Student: An arginine on a strand of the target, a WYL domain-containing protein, meets an aspartate, a serine and a tryptophan from our nanobody's CDR2. Here are the sequences, each numbered sequentially rather than by an antibody scheme.

Target: MKVYMQPIESIVWFTKEGIPHPIRFRIQAEDQTYRVIKVSRIITRQEEKVAGNRMLIFRCQSEINGLLRVFELKYEINTCKWYLYKI

Starting nanobody: QVQLVESGGGSVQAGGSLRLSCAASGTTRPIEAWGWFRQAPGKEREGVAALDVVWDSTYYADSVKGRFTVSLDNAKNTVYLQMNSLKPEDTALYYCAATLDIEYFGLKESFFDYWGQGTQVTVSA

A model of the two together, with the target as the first chain:
Amino acid sequence: MKVYMQPIESIVWFTKEGIPHPIRFRIQAEDQTYRVIKVSRIITRQEEKVAGNRMLIFRCQSEINGLLRVFELKYEINTCKWYLYKI
Amino acid sequence: QVQLVESGGGSVQAGGSLRLSCAASGTTRPIEAWGWFRQAPGKEREGVAALDVVWDSTYYADSVKGRFTVSLDNAKNTVYLQMNSLKPEDTALYYCAATLDIEYFGLKESFFDYWGQGTQVTVSA
């Protein structure tokens, strides 16, 4: 099974307690355009701790091309980088 | 209903500069992206420059890179196109475009919902 994690540019609201809430992100399309995806709902939040690398994992839901799609966003705490996990 | 009004067009000699303006009215929501397009006689309308207000990024057609700069005055709800080192092939009717809800970003007409009537730019040799 191939696991694919794409780095993304994201807009995220952080509470004053430091809890991130991803709002929307963009991904580059093949024709040098960008697609913007709004996060409609965060279904779950969890933390993954593997070999000292702390990641927050957001299972998200959005309407994309008229269809309800589920995907994961990952936040690498030590680097502040965001990734789209394509299933 | 969003209305876009372009201004600043005119005639200039090759090597000269012009600054186009596009003022938006009739909206209570922020504009999320702006575009500048142009149409020369006998040609299809082509994208020139675009500004993504949400990600604060710009994109330029290869033919104008380094010569044209798009900028925004949010307080005036007005986008500008600074055109330097103008060439005769820049002669065209220039259109301003905008969208309130960015879904795609690039130099395609379908990415923008609202359009102005255009302002003429003429560059003489």
């Amino acid at each position: 099974m191939k696991v694919y994690m794409q780095p993304i540019e994201s807009i995220v609201w952080f509470t004053k307690e430091g809890i991130p809430h991803p709002i929307r992100f963009r991904i580059q399309a093949e024709d040098q355009t960008y697609r913007v995806i709004k996060v409609s709902r965060i279904i779950t939040r969890q933390e993954e701790k593997v070999a000292g690398n702390r990641m927050l994992i957001f299972r998200c839901q959005s309407e994309i091309n008229g269809l309800l799609r589920v995907f994961e966003l990952k936040y690498e705490i030590n680097t502040c980088k965001w990734y789209l996990y394509k299933i | 209903q969003v209305q876009l009004v372009e201004s600043g067009g005119g005639s200039v000699q090759a090597g000269g500069s012009l600054r186009l303006s596009c003022a938006a009215s009739g909206t209570t929501r922020p504009i999320e992206a702006w575009g500048w397009f142009r149409q020369a006689p006998g040609k299809e309308r082509e994208g020139v420059a675009a500004l993504d207000v949400v990600w604060d990024s710009t994109y330029y057609a290869d033919s104008v890179k380094g010569r044209f700069t798009v900028s925004l005055d949010n307080a005036k709800n007005t986008v500008y196109l600074q055109m330097n080192s103008l060439k005769p092939e820049d002669t065209a009717l220039y259109y301003c475009a905008a969208t309130l809800d960015i879904e795609y970003f690039g130099l395609k007409e379908s990415f923008f919902d609202y359009w102005g009537q255009g302002t003429q730019v003429t560059v003489s040799a």

Tutor: That arginine is the target's R26, close to its R24. All structures and outcomes here come from comparing computed models, with nothing measured.

Student: What happens with W55F and Y59N, both in the binder's CDR2?

Tutor: The variant comes out ahead in the prediction and becomes the running best. Like the tryptophan, F55 lies against the target's I11, R24, F25 and R26, but it gives up V36 and gains E9 and S10. Position 59 trades a hydrogen bond to the target's Q32 for one to that residue's backbone. Smaller side chains may fit more closely, though neither replacement can be credited alone.

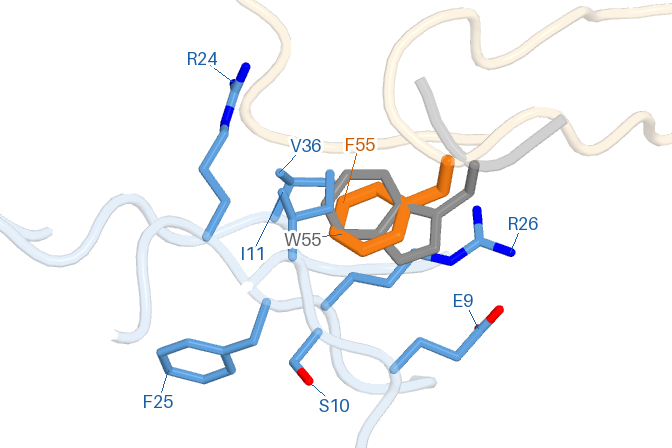
W55F, with the old side chain gray, the new one orange, and target residues including I11, R24 and R26 blue. Throughout, dashed lines are the polar contacts of just the one model drawn; a bond that most other predictions lack is treated as absent in the text.

Student: And adding V54S in CDR2 with T99V in CDR3?

Tutor: The modelled interface improves, so both are carried into the running best. V54 only rested against the target's R24, whereas serine's hydroxyl also hydrogen-bonds to it. The binder's E32 gains a salt bridge with the target's K38. Position 99 has no lasting target contact either way, though an indirect effect remains possible.

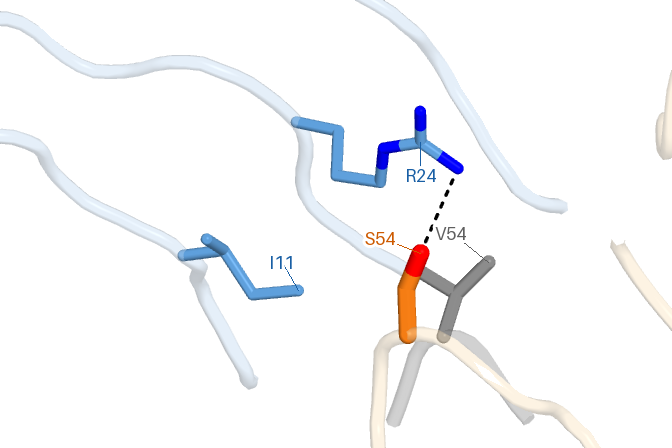
V54S beside the target's I11 and R24.

Student: How about F55Y with I102T in CDR3?

Tutor: That falls far behind in the prediction. Y55 gains a hydrogen bond to the backbone of the target's R26, but both it and the binder's S54 stop packing against R24. T102 still meets the target's V36, with less nonpolar surface than isoleucine offers. Either change could outweigh the new bond.

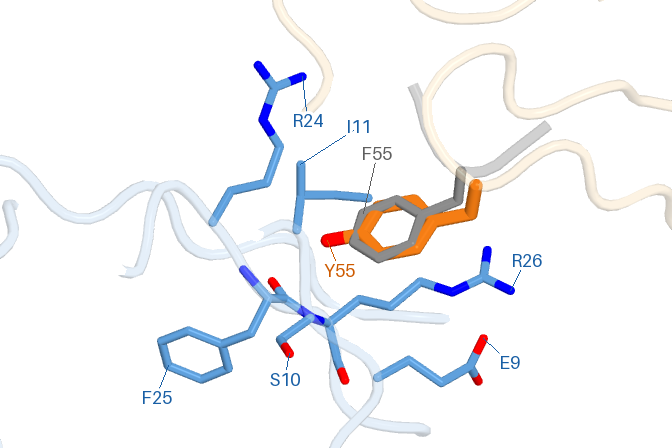
F55Y with the target's I11, R24, F25 and R26.

Student: What do E103D and Y104R do in CDR3?

Tutor: The prediction is essentially unchanged, and the running best stays. Position 103 keeps its backbone pairing with the target's V36 but loses a backbone hydrogen bond to R35. Where Y104 lay against R35, arginine now puts like charges close together. The contacts don't explain why this costs so little.

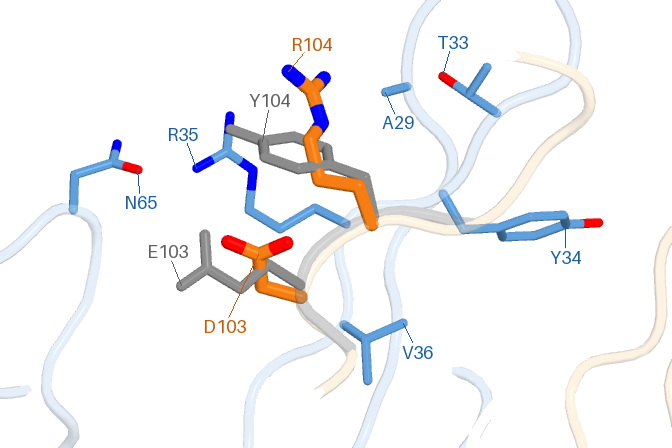
E103D and Y104R near the target's Y34, R35 and V36.

Student: Suppose we combine E32W in CDR1 with F55W?

Tutor: They are predicted to destabilize the complex greatly, and no reliable binding arrangement emerges. The binder's E32 formed salt bridges with the target's R24 and K38, which tryptophan cannot do. Since the starting design accommodates W55, I suspect the lost acid more.

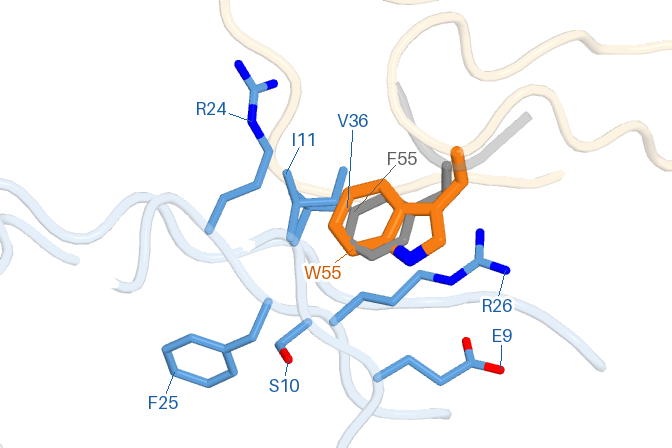
F55W with the target's I11, R24, R26 and V36.

Student: What about leucines, N59L and E103L?

Tutor: They come out about level in the prediction and aren't kept. L59 exchanges its hydrogen bond for packing against the target's Q32 and Y34, while the binder's Y60 gains a backbone hydrogen bond to Q32, perhaps compensating. L103 loses the bond to R35 but still pairs with V36, an interaction that uses only main-chain atoms.

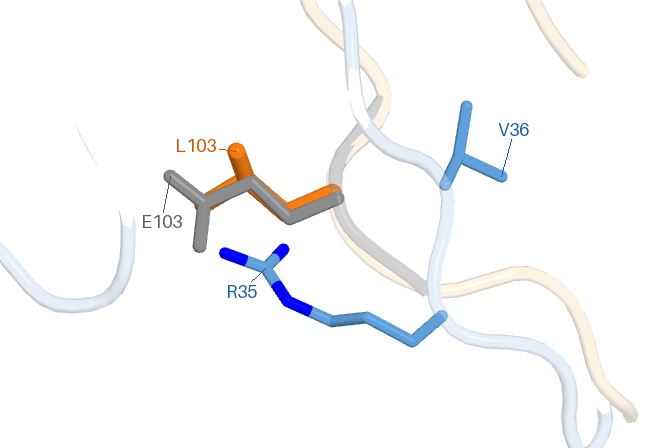
E103L beside the target's R35 and V36.

Student: And N59D with F105N in CDR3?

Tutor: The modelled interface deteriorates severely, leaving the nanobody's placement uncertain. N59 bonded to the backbone of the target's Q32, and F105 both packed against Y34 and paired with its backbone. Asparagine lacks the broad ring that may hold this stretch of CDR3 in place.

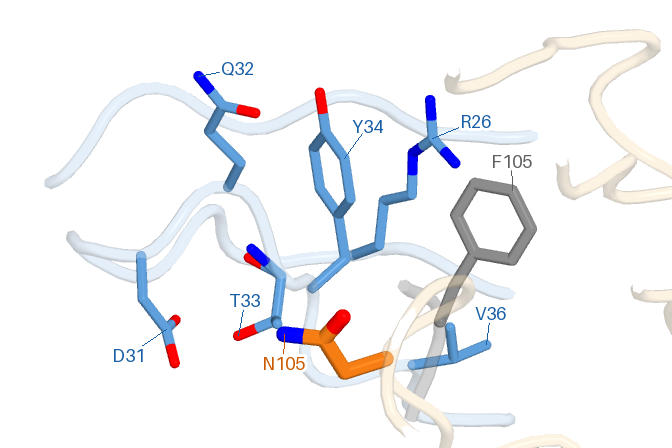
F105N, overlaid on the earlier design's pose, near the target's T33, Y34 and V36.

Student: What if N59D comes with F111W in CDR3 instead?

Tutor: This variant comes out behind in the prediction. W111 lies against the target's T33 as phenylalanine did, but D59 has no steady contact. Aspartate lacks asparagine's hydrogen-bond donor, which may be what the Q32 backbone needs. A pose survives here, suggesting that F105N contributed to the previous collapse.

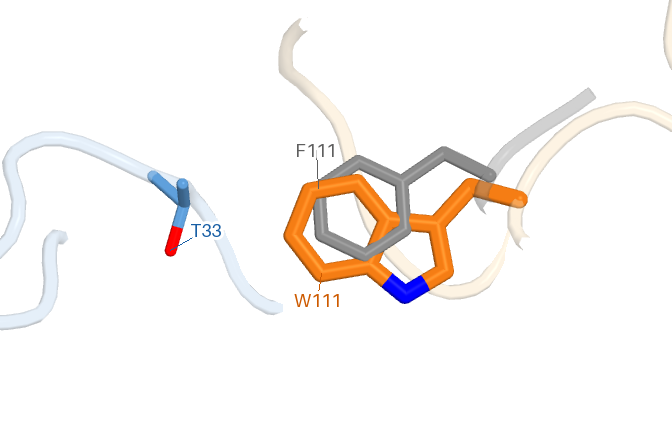
F111W beside the target's T33.

Student: How do I102F and F105D fare?

Tutor: They are predicted to destabilize the complex severely, and the model finds no dependable pose. I102 sat against the target's V36, where a ring may be too bulky. Aspartate at 105 puts a charge where phenylalanine covered Y34. Their separate effects are unknown.

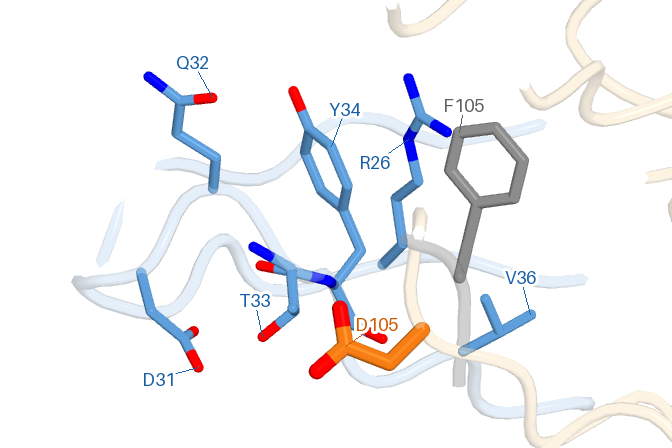
F105D, overlaid on the earlier design's pose, near the target's R26, D31 and Y34.

Student: What about I102L and G106M, both in CDR3?

Tutor: The prediction puts them far behind. L102 still contacts the target's V36. G106 only grazed Q32, whereas methionine packs against the target's T33, as the binder's Y104 now does too. Meanwhile the binder's E32 loses its salt bridge to R24, and N59 its bond to Q32. The added bulk may shift the loop at the expense of contacts elsewhere.

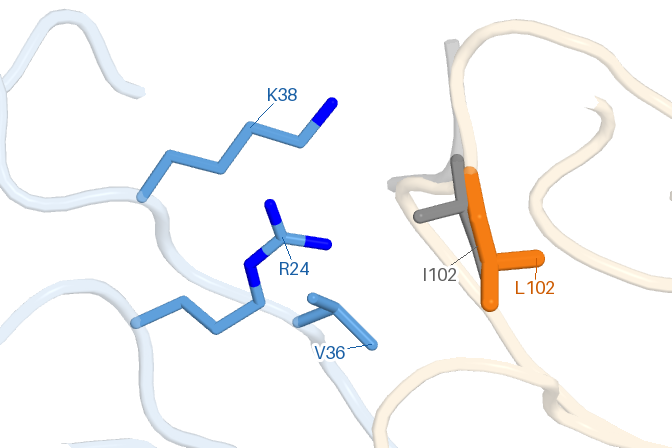
I102L with the target's R24, V36 and K38.

Student: And F55W with S57Q in CDR2?

Tutor: The modelled interface deteriorates. W55 keeps phenylalanine's packing partners and adds a hydrogen bond to the target's E9, while Q57 bonds to R26 as serine did. The contacts don't account for the decline, though both side chains are larger and may fit less comfortably.

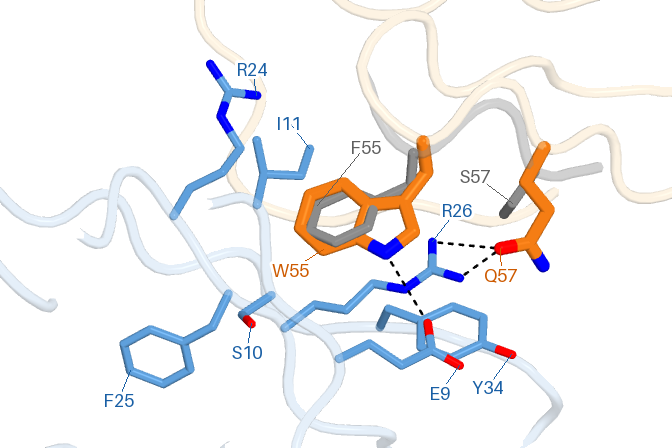
F55W and S57Q near the target's E9, R24, R26 and Y34.

Student: What if F55W and N59Y restore those starting residues?

Tutor: That is predicted to destabilize the complex relative to the running best. W55 reaches the target's V36 again, while Y59 rests against Q32 without asparagine's bond to its backbone. This supports the F55 and N59 pair, still without separating them.

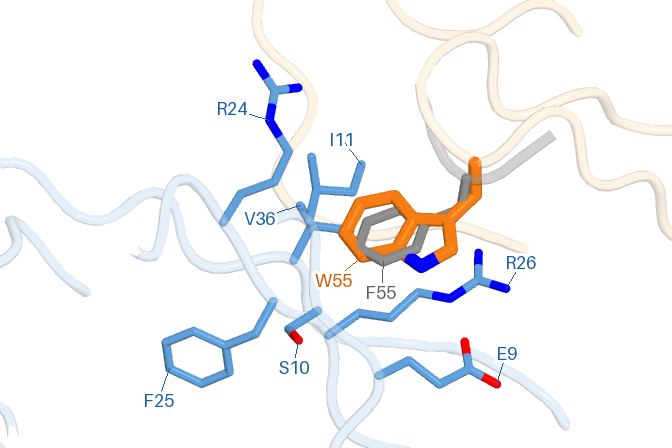
F55W among the target's E9, I11, R24, R26 and V36.

Student: How about G106H with F111R?

Tutor: The modelled interface deteriorates sharply. Histidine fills the space beside glycine, bonding to the backbone of the target's D31 and packing against Q32 and T33. R111 loses phenylalanine's contact with T33. As with M106, the binder's Y104 meets T33 and N59 loses its bond, so a side chain at 106 may disturb the fit.

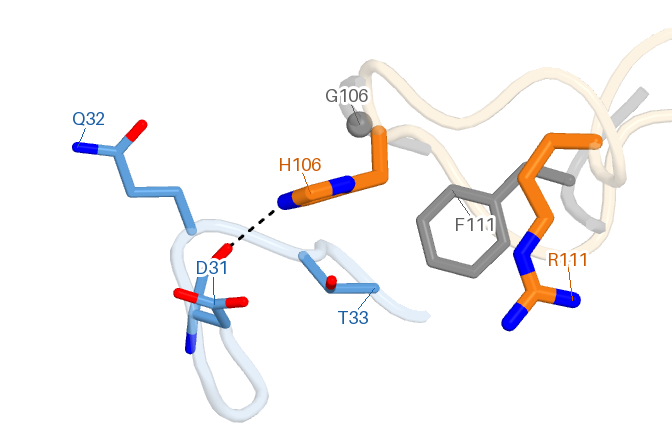
G106H and F111R beside the target's D31, Q32 and T33.

Student: What do S54N and F55G do?

Tutor: They leave the variant behind in the prediction. N54 merely brushes the target's I11 and R24, losing serine's hydrogen bond, and glycine has no ring to cover that patch. R24 forms a salt bridge with the binder's D52 instead of E32, and the binder's R29 approaches the like-charged K38 of the target. Lost packing is a plausible cause.

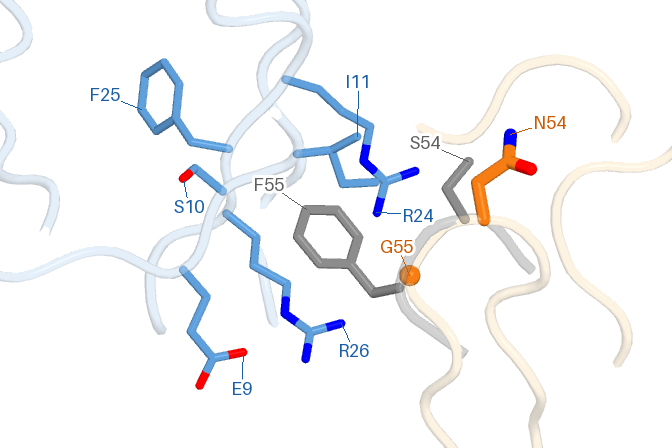
F55G and S54N with the target's I11, R24 and R26.

Student: And E32W together with F111W?

Tutor: The predicted destabilization is large, with no trustworthy pose. Tryptophan removes the charge that paired with the target's R24 and K38, and enlarges the ring that met T33. W111 retained a pose earlier, while both E32W variants lose theirs, which points toward position 32.

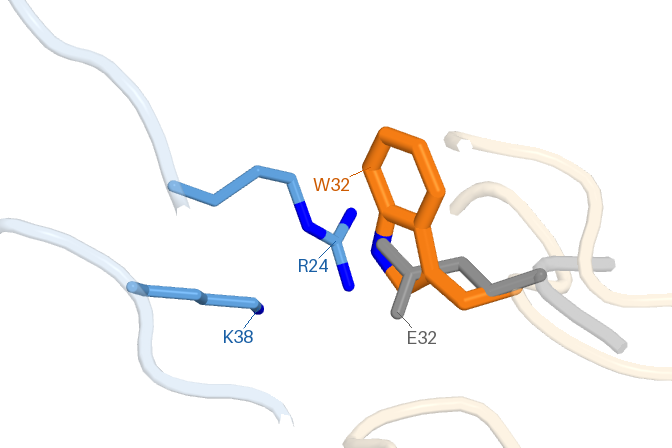
E32W beside the target's R24 and K38.

Student: What about D101E and E103G in CDR3?

Tutor: This pair comes out behind in the prediction. D101 formed a salt bridge with the target's K38, which the longer glutamate scarcely reaches, so geometry seems to matter as well as charge. G103 keeps the backbone bonds to R35 and V36, though its flexibility may also carry a cost.

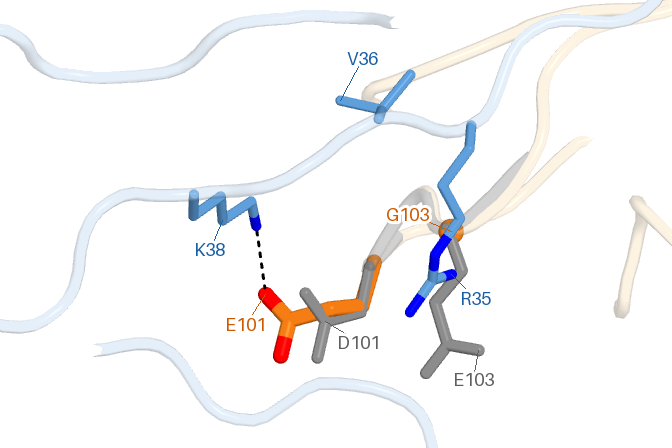
E103G and D101E near the target's R35, V36 and K38.

Student: So which design is best overall?

Tutor: The one carrying V54S, W55F, Y59N and T99V. It comes out far ahead of the start in the prediction, with a confidently modelled interface.

Final nanobody: QVQLVESGGGSVQAGGSLRLSCAASGTTRPIEAWGWFRQAPGKEREGVAALDVSFDSTNYADSVKGRFTVSLDNAKNTVYLQMNSLKPEDTALYYCAAVLDIEYFGLKESFFDYWGQGTQVTVSA

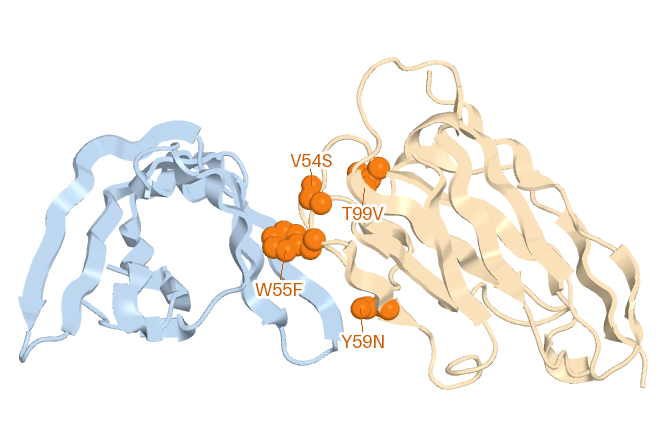
The whole final complex, with the target pale blue, the binder pale orange, and side chains that differ from the start as orange spheres.

Student: What does this target want from a binder?

Tutor: The predictions favor acids facing its basic residues: binder E32 toward R24 and K38, D52 toward R26, and the short D101 toward K38. In CDR2 they favor phenylalanine at 55 over the target's I11 and R24 to R26, small hydroxyl side chains at 54 and 57, and asparagine at 59 for the Q32 backbone, although leucine seems tolerated there.

In CDR3, they favor backbone pairing with the target's Y34 and V36, supported by binder I102 against V36, F105 against Y34 and F111 against T33. Positions 103 and 104 look more permissive. They argue against tryptophan at 32, small polar residues at 105, bulk at 106, and enlarging or removing the ring at 55. Because the replacements come in pairs, each preference for a single position remains an inference.